A protein surface crowded with carboxylates poses an awkward chemical problem. Water solvates these groups well, so a binder that covers them has to offer hydrogen bonds or positive charge in return. The site considered here, on bacterial 2-amino-4-hydroxy-6-hydroxymethyldihydropteridine pyrophosphokinase, combined a strongly acidic loop with a neighbouring hydrophobic patch.

The target sequence was: MKYFLSLGSNVNAKENLDFAQKELKKILANVKSSSIYKTKAEGFNGDDFLNSVISGECNDSFDELNNKLKSLENAAARDRNAPKFSSRTLDIDIVLQIDEDDDILFESDEIQKYSFVSIPLKEII

The starting binder was an antibody Fv: VH: QVQLVQSGAEVKKPGASVKVSCKASGYTFTSYYIHWVRQAPGQGLEWMGYINLKDGRAKYNEKFKGKATMTSDTSASTAYMELSSLRSDDTAVYYCARRRRGPNRVLDYWGQGTTVTVSS VL: DIVMTQSPSTLSASVGDRVTITCKASQSTLFGAAWYQQKPGKAPKLLISDASKLASGVPSRFSGSGSGTEFTLTISSLQPDDFATYFCQQNHNYPTTFGQGTKLEIK

Predicted starting complex, target first:
């Protein structure tokens, strides 16, 4: 299975994206990373968001991988420096799952909704 | 140089079947997919399905399930498509095409087409 | 299924003209659109992939643009060899689908 993951953070964002990439290389084979994109924090008095997309391969099912991603998000949240309510320490979401025939098995609505997902995704797809 | 050469034109009666061949050369046959596309007279292009040439698995457009059967012979570097229970509206040019490797999966090389005419 | 709708269906133009053909997808497409040229009695030929990437050997007067649901093919200065039918294609979902075609005719 080939997976594409959307990464986002606005709290220690560079460090949290680097942490995510490091940990994802332990879970996935043949990892590729997009450039990091900056977006403004609208309606929120925090740092700007950093976003990227990472791809990689593994034999995990969607649910198995998603559980591992939630554990990584929780590890970043334990960094006790996370600010209040509208901040995101680390978000990692599966946005695309592709089989061995290059056929799409899962596609998130976020790809169509958000340029901070679609632009970095297009870089590495 | 990549080349796909298809079998010659066919004239068939309703109810018959036809098997179109697509011989590939100039590349590693089993590393790619062959797609089949039809074009009815004066009409556009319609995707029929593909065959994975490594293992012989096929994926069909639902419209052509039970109509089309896609097979291959890797020793001859040849893909086949058989159309069964032919009707007059099966009259078309049938193309084989290679799927380009890479993320957008476009059809980069096409056979010359095989005209199948179904008439009583 | 994703429907690809081309406009115009027929376009009359002269050598040297700049022409634009549009293709609208019924939903956003992950890989943009591909464009093919087909001359009478011949197979389609790939011109553009991923909305804007020129295929090998295609003259630079051909260009593509667009994102989301709307894509364009532009020929900046028509040559005699360019009078043909043009098709767009999406490769996002199966069945992969083509536009109905645009016939480019000499005026």
């Amino acid at each position: 299975m080939k997976y594409f993951l959307s990464l986002g953070s606005n709290v220690n964002a560079k460090e949290n994206l680097d942490f995510a990439q490091k940990e994802l290389k332990k879970i996935l084979a043949n990892v590729k990373s997009s450039s990091i994109y900056k977006t403004k924090a609208e309606g929120f008095n925090g740092d700007d968001f950093l976003n990227s997309v990472i791809s990689g391969e593994c034999n995990d099912s969607f649910d198995e991988l998603n559980n591992k991603l939630k554990s990584l998000e929780n590890a970043a949240a334990r960094d006790r420096n996370a600010p209040k309510f509208s901040s995101r320490t680390l978000d990692i979401d599966i946005v695309l799952q592709i089989d061995e025939d290059d056929d799409i098995l899962f596609e998130s609505d976020e790809i169509q909704k958000y340029s901070f997902v679609s632009i970095p995704l297009k870089e590495i797809i | 140089q990549v080349q796909l050469v298809q079998s010659g034109a066919e004239v068939k009666k309703p109810g018959a079947s036809v098997k179109v061949s697509c011989k590939a050369s100039g590349y590693t046959f089993t590393s790619y997919y062959i797609h089949w596309v039809r074009q009815a007279p004066g009409q556009g292009l319609e995707w029929m399905g593909y065959i994975n040439l490594k293992d012989g698995r096929a994926k069909y457009n639902e419209k052509f399930k039970g109509k089309a059967t896609m097979t291959s012979d890797t020793s001859a570097s040849t893909a086949y498509m058989e159309l069964s229970s032919l009707r007059s509206d099966d009259t078309a040019v049938y193309y084989c095409a290679r799927r380009r490797r890479g993320p957008n999966r476009v059809l980069d090389y096409w056979g010359q087409g095989t005209t199948v005419t179904v008439s009583s | 299924d994703i429907v690809m709708t081309q406009s115009p269906s027929t376009l009359s133009a002269s050598v040297g003209d700049r022409v634009t053909i549009t293709c609208k997808a019924s939903q956003s497409t992950l890989f943009g659109a591909a464009w093919y040229q087909q001359k009478p009695g011949k197979a389609p030929k790939l011109l553009i992939s991923d909305a804007s990437k020129l295929a090998s050997g295609v003259p630079s007067r051909f260009s593509g643009s667009g994102s989301g649901t709307e894509f364009t093919l532009t020929i900046s200065s028509l040559q005699p060899d360019d009078f043909a039918t043009y098709f767009c294609q999406q490769n996002h979902n199966y069945p992969t689908t083509f536009g109905q075609g645009t016939k480019l005719e000499i005026k």

All structures and changes in binding were computed, not measured. Residues are numbered sequentially along each chain, without an antibody numbering scheme, and binder residues are labelled heavy or light.

In the starting model, the heavy chain faced the target's acidic loop, Asp99 to Asp103. Heavy Tyr33, Asn52, Arg57 and Arg99 gathered around target Asp101, while heavy Tyr50 and light Tyr94 hydrogen-bonded to target Asp103. Light Leu30 and Phe31 lay on the patch around target Ile125. Each step below mutated the best design so far, called the parent.

## Step 1: Heavy 52 and 57, light 30 and 31

This step changed heavy asparagine 52 to lysine, heavy arginine 57 to asparagine, light leucine 30 to glutamate and light phenylalanine 31 to glutamate. In predicted binding, the variant was severely impaired.

In the parent, heavy Asn52 hydrogen-bonded to target Asp101 and heavy Arg57 formed a salt bridge with it, while both light residues rested on target Ile125. The variant could not be placed reliably, so its contacts were unknown. Putting carboxylates on a hydrophobic patch of an acidic target was plausibly costly, although no single mutation could be blamed. The parent was kept.

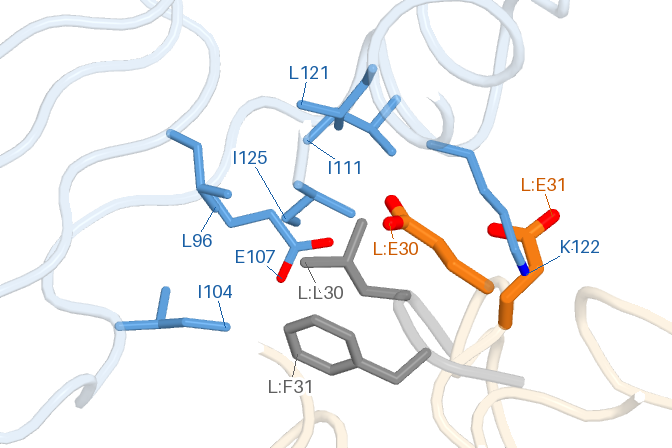
Light leucine 30 and phenylalanine 31 to glutamate, overlaid on the parent's pose near target Leu96 and Ile125, with old side chains gray, new ones orange and target residues blue. Each close-up shows one of several predicted models, with close polar atoms joined by dashes; some don't hold up in repeat predictions, and the text doesn't count them.

## Step 2: Heavy 105

The modelling gave reason to expect that mutating heavy arginine 105 to histidine made binding stronger.

At this CDR-H3 position, arginine had lain against target Asp102 and hydrogen-bonded to its backbone. Histidine kept that bond and added another to target Asp103. Nearby, heavy Tyr33 shifted its hydrogen bonding to target Asp102 and the Asp101 backbone, and light Tyr94 let go of target Asp103. A well-placed polar group apparently mattered more here than a full positive charge. This variant became the parent.

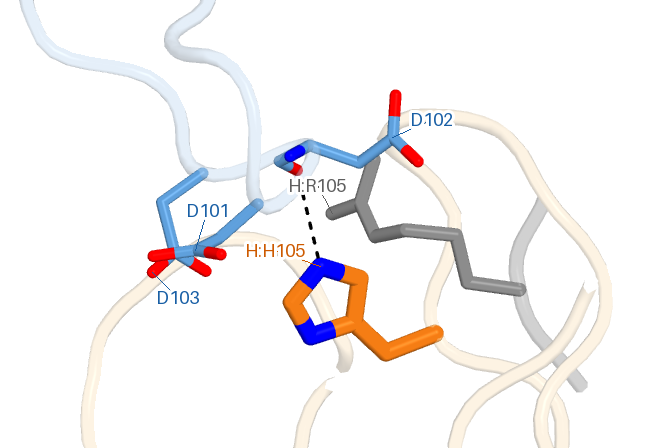
Heavy arginine 105 to histidine, beside target Asp101, Asp102 and Asp103.

## Step 3: Heavy 33, 50, 52 and 102

The heavy chain was mutated from tyrosine 33 to alanine, tyrosine 50 to glutamine, asparagine 52 to aspartate and glycine 102 to serine. The variant was predicted to lose a great deal of affinity.

Each original residue had hydrogen-bonded to the target between Asp101 and Asp103, the glycine through its backbone. No trustworthy model of the new complex emerged. Removing the aromatic rings and setting an acid beside target Asp101 were both likely liabilities, but their effects could not be separated. The mutations were dropped.

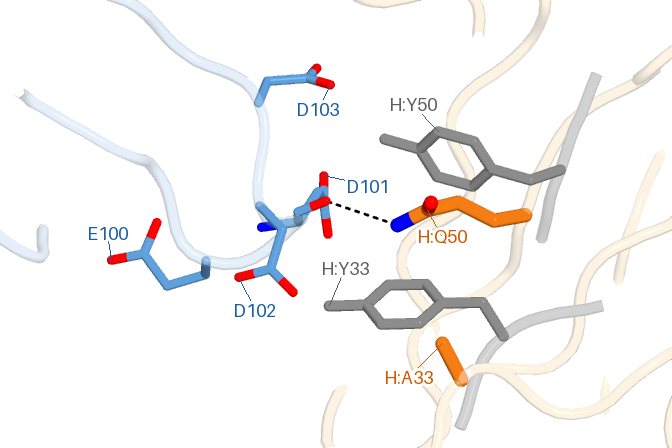
Heavy tyrosine 33 to alanine and tyrosine 50 to glutamine, with target Glu100 through Asp103.

## Step 4: Light 28 and 30

On changing light serine 28 to methionine and light leucine 30 to tyrosine, computed binding deteriorated relative to the parent.

Both positions sat in CDR-L1. Light Met28 settled against target Gln112, which serine had only grazed, and light Tyr30 exchanged leucine's contact with target Leu96 for Ile111 and Ile125. Hydrogen bonds at the acidic loop also rearranged, with heavy Asn52 losing target Asp101, although heavy Lys59 gained a salt bridge to target Asp99. The losses may have outweighed the new contacts. The parent stayed.

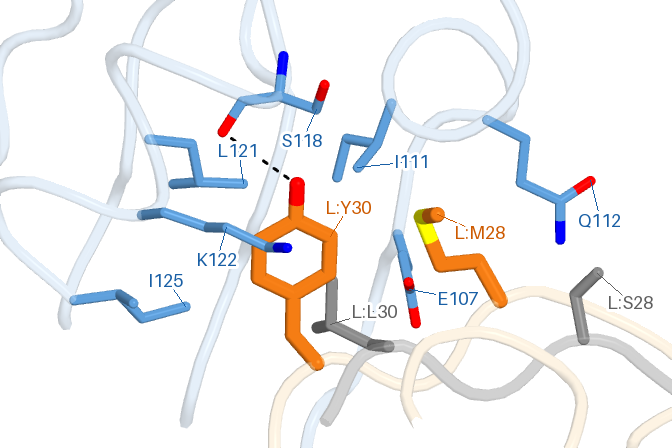
Light leucine 30 to tyrosine and serine 28 to methionine, near target Ile111, Gln112 and Ile125.

## Step 5: Heavy 55 and 105

With heavy aspartate 55 to lysine and heavy histidine 105 to glutamine, the modelled binder held the target about as firmly as before.

Heavy Asp55 had sat near the like charge of target Asp101, whereas lysine paired with target Glu100. Heavy Gln105 retained the hydrogen bond to target Asp103 but lost the one to the Asp102 backbone. A gain and a loss may have cancelled, or both may have been small. Neither mutation was carried forward.

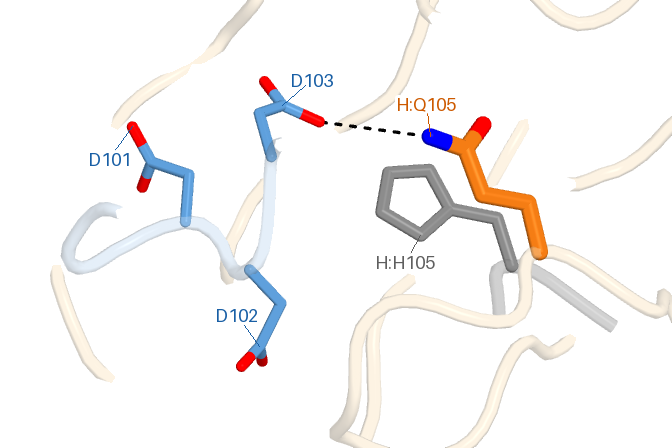
Heavy histidine 105 to glutamine, beside target Asp101, Asp102 and Asp103.

## Step 6: Light 30

Here light leucine 30 to tyrosine was examined alone, and it diminished predicted binding.

The tyrosine left target Leu96, lay against target Ile111, Ser118, Leu121 and Lys122, and hydrogen-bonded to the backbones of Ser118 and Lys122. These contacts did not explain the decline, a reminder that touching more of the target need not improve a design. Leucine was retained.

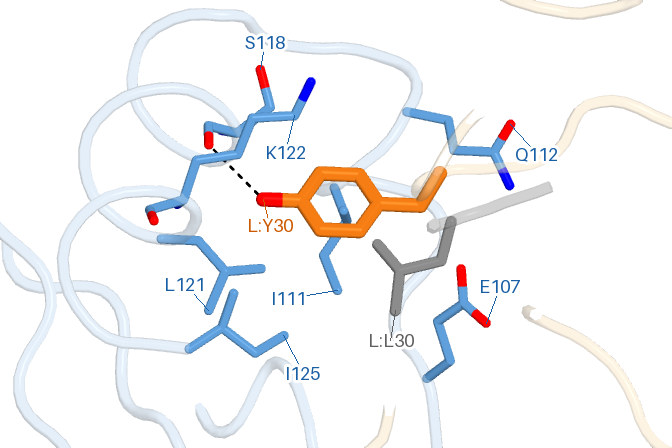
Light leucine 30 to tyrosine, among target Ile111, Ser118, Leu121 and Lys122.

## Step 7: Light 93 and 95

The variant carrying light asparagine 93 to lysine and light proline 95 to alanine showed improved computed binding.

Neither CDR-L3 position made lasting contact with the target, before or after. The visible change was at heavy Lys59, which gained salt bridges to target Asp99 and Asp101 and packed against the latter. Added positive charge may have suited the acidic surface, or losing proline may have let the loops settle differently. Both mutations entered the parent.

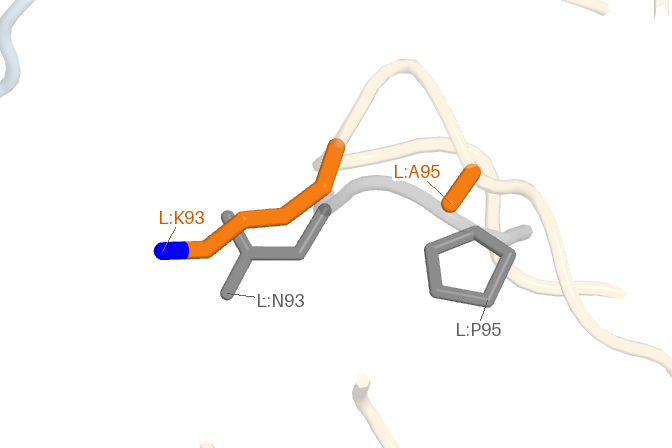
Light asparagine 93 to lysine and proline 95 to alanine, with no target residue close enough to be drawn.

## Step 8: Heavy 50 and light 94

Mutating heavy tyrosine 50 to histidine and light tyrosine 94 to arginine was expected to make binding weaker.

Heavy Tyr50 had pressed against target Asp101 and hydrogen-bonded to Asp103, but the shorter histidine scarcely reached either. Light Tyr94 was back against target Asp103 in this parent, and arginine packed there too without forming a salt bridge. Lost reach at heavy 50 was a plausible cause, though it was not tested alone. The parent was kept.

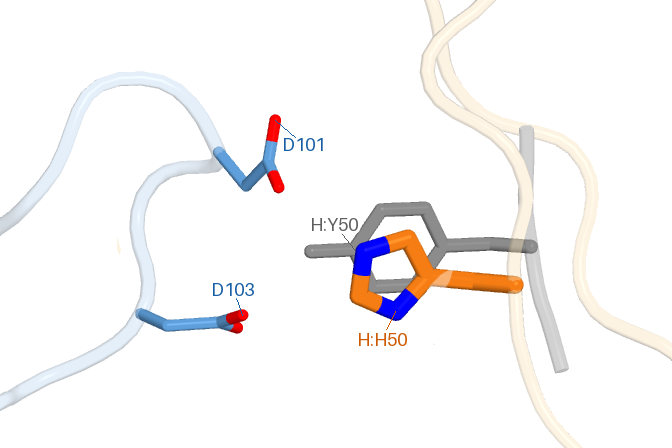
Heavy tyrosine 50 to histidine, near target Asp101 and Asp103.

## Step 9: Heavy 101 and 105

The variant with heavy arginine 101 to lysine and heavy histidine 105 to aspartate was predicted to suffer a large loss of affinity.

Heavy Arg101 had only brushed target Glu100 and Asp102, and lysine made no stable contact. Heavy Asp105 gave up histidine's bond to the target Asp102 backbone and brought a negative charge close to target Asp103. The backbone bond from heavy Gly102 to the loop also vanished. Repulsion probably contributed, and a new salt bridge from heavy Arg99 to target Asp103 did not rescue the variant, which was discarded.

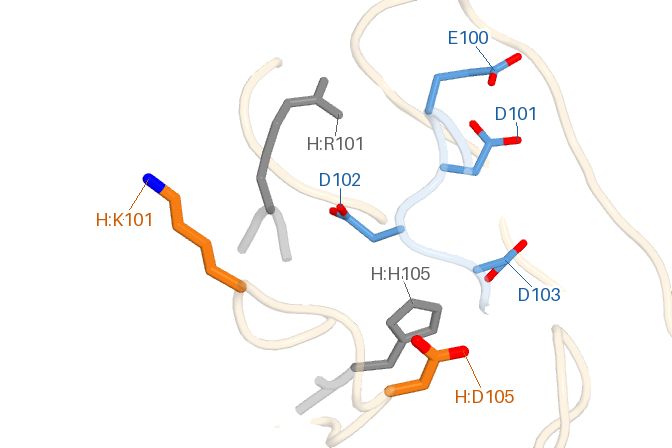
Heavy histidine 105 to aspartate and arginine 101 to lysine, with target Glu100 through Asp103.

## Step 10: Heavy 105

After the mutation of heavy histidine 105 to glycine, modelled binding fell below that of the parent.

The hydrogen bond to the target Asp102 backbone disappeared, and glycine offered no contact in its place. Because this lone mutation removed the side chain without adding an acid, it suggested that histidine made a contribution of its own. Histidine stayed.

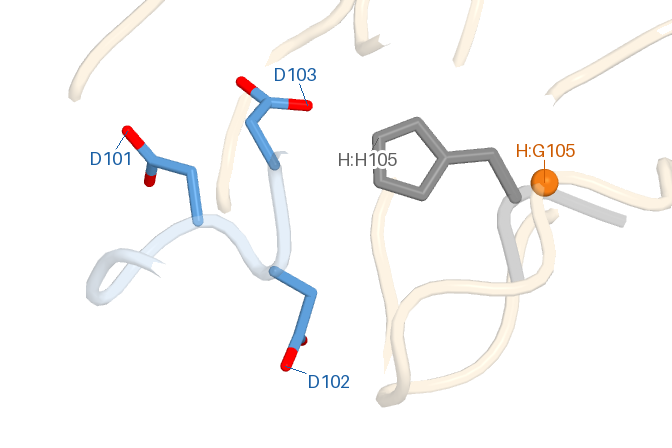
Heavy histidine 105 to glycine, beside target Asp101, Asp102 and Asp103.

## Step 11: Heavy 59

With heavy lysine 59 to alanine, the binder was predicted to hold the target less firmly.

This CDR-H2 lysine had formed salt bridges with target Asp99, Asp101 and Asp103, none of which alanine reached. Light His92 also lost its hydrogen bond to target Glu107. A long, flexible, positive side chain appeared well suited to the clustered carboxylates, and lysine was retained.

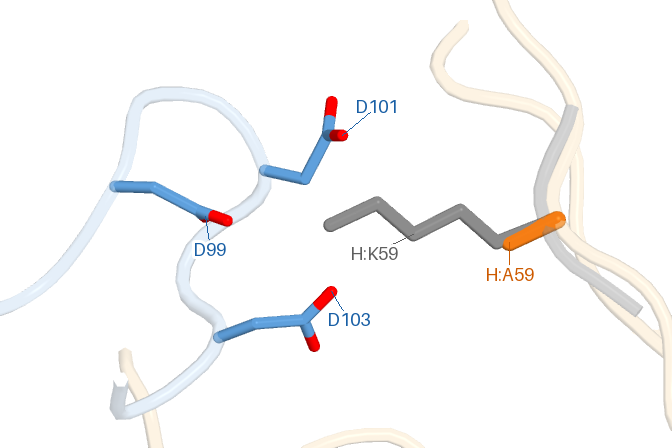
Heavy lysine 59 to alanine, facing target Asp99, Asp101 and Asp103.

## Step 12: Heavy 101, 103 and 105, light 30

This step examined heavy arginine 101 to lysine, heavy proline 103 to valine, heavy histidine 105 to tyrosine and light leucine 30 to isoleucine. Together they diminished computed binding.

Heavy Lys101 lost arginine's faint contacts, while heavy Val103 kept proline's contact with target Ile98 and added Ile125. Light Ile30 moved from target Leu96 to Glu107 and Ile111. Heavy Tyr105 bonded to target Asp103 instead of the Asp102 backbone, and heavy Gly102 also released target Asp102. A looser grip on that aspartate may have offset the added packing, but no mutation was isolated. The parent stood.

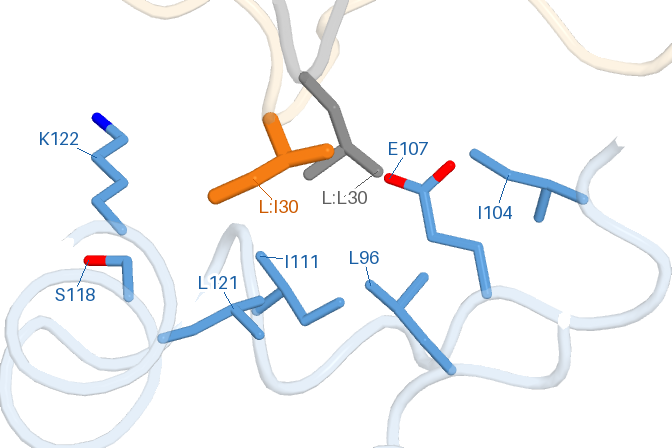
Light leucine 30 to isoleucine, near target Leu96, Glu107 and Ile111.

## Step 13: Light 31

In predicted binding, the light phenylalanine 31 to tyrosine variant was impaired.

Both rings rested on target Ile125, and the added hydroxyl found no hydrogen-bond partner on the target. Elsewhere, light His92 lost its bond to target Glu107, and heavy Lys59 its packing against target Asp101. A polar group may have been costly on this nonpolar surface. Phenylalanine was kept.

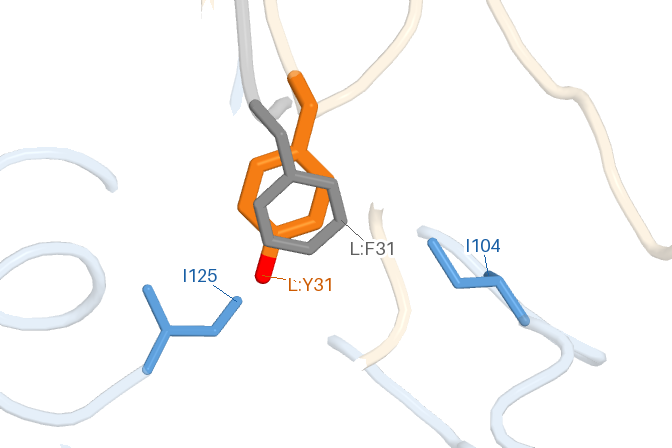
Light phenylalanine 31 to tyrosine, beside target Ile104 and Ile125.

## Step 14: Heavy 31, light 28, 30 and 91

The mutations were heavy serine 31 to aspartate, light serine 28 to methionine, light leucine 30 to tyrosine and light asparagine 91 to histidine. There was reason to expect that together they made binding stronger.

Light Met28 lay against target Gln112, as serine had. Light Tyr30 left target Leu96 for Ile111, Leu121 and Ile125, and its backbone hydrogen-bonded to target Glu107, which light His92 released. Heavy Pro103 and light Phe31 both gained contact with target Ile104. Heavy 31 and light 91 had no persistent target contact in either design.

The same light 28 and 30 mutations had lowered predicted binding in step 4. The difference presumably came from context, meaning the accompanying mutations, those inherited from step 7, or both. The whole set was carried forward.

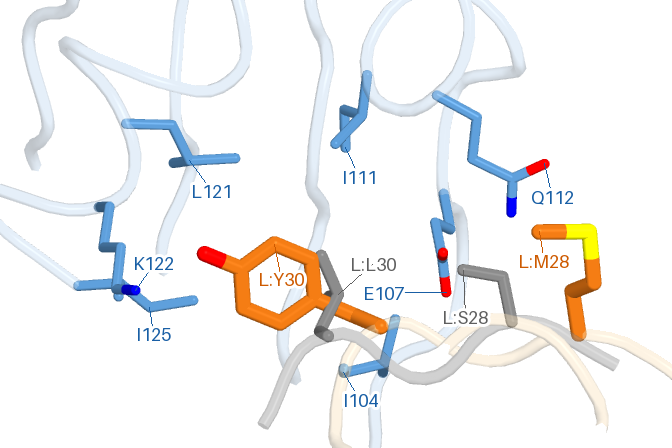
Light leucine 30 to tyrosine and serine 28 to methionine, with target Glu107, Ile111, Gln112, Leu121 and Ile125.

## The resulting design

The best design overall came from step 14: VH: QVQLVQSGAEVKKPGASVKVSCKASGYTFTDYYIHWVRQAPGQGLEWMGYINLKDGRAKYNEKFKGKATMTSDTSASTAYMELSSLRSDDTAVYYCARRRRGPNHVLDYWGQGTTVTVSS VL: DIVMTQSPSTLSASVGDRVTITCKASQMTYFGAAWYQQKPGKAPKLLISDASKLASGVPSRFSGSGSGTEFTLTISSLQPDDFATYFCQQHHKYATTFGQGTKLEIK

It carried heavy Asp31 and His105 with light Met28, Tyr30, His91, Lys93 and Ala95. Its predicted binding was far better than that of the starting antibody, although the interface was modelled with only moderate confidence.

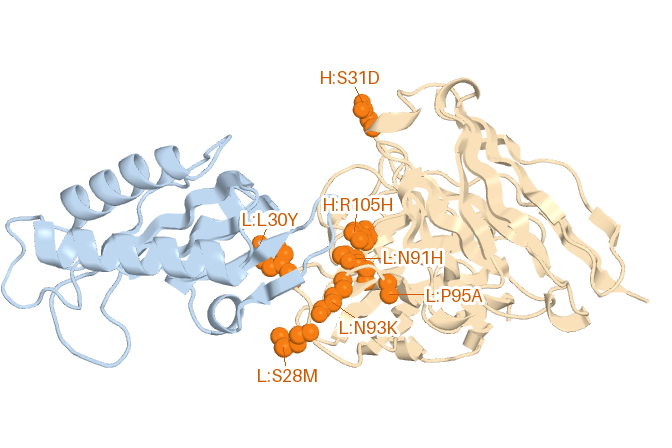
The final complex, with the target pale blue, the binder pale orange and side chains that differ from the start as orange spheres.

At the target's acidic loop, the predictions favored well-placed hydrogen-bond donors and a positive charge within reach of the carboxylates. Single mutations supported lysine at heavy 59 and histidine at heavy 105. Heavy Tyr33, Tyr50, Asn52 and Gly102 also held the loop but were changed only in groups, and heavy Arg99 bonded to it but was never varied.

At the hydrophobic patch, the predictions favored nonpolar packing from light Phe31, alongside heavy Pro103. Light 30 was better as leucine when changed alone, and tyrosine came out ahead only in the final combination. The changes to avoid were new acids directly facing the loop or the patch, cutting back heavy Lys59, His105 or the loop-binding tyrosines, and adding a hydroxyl at light 31.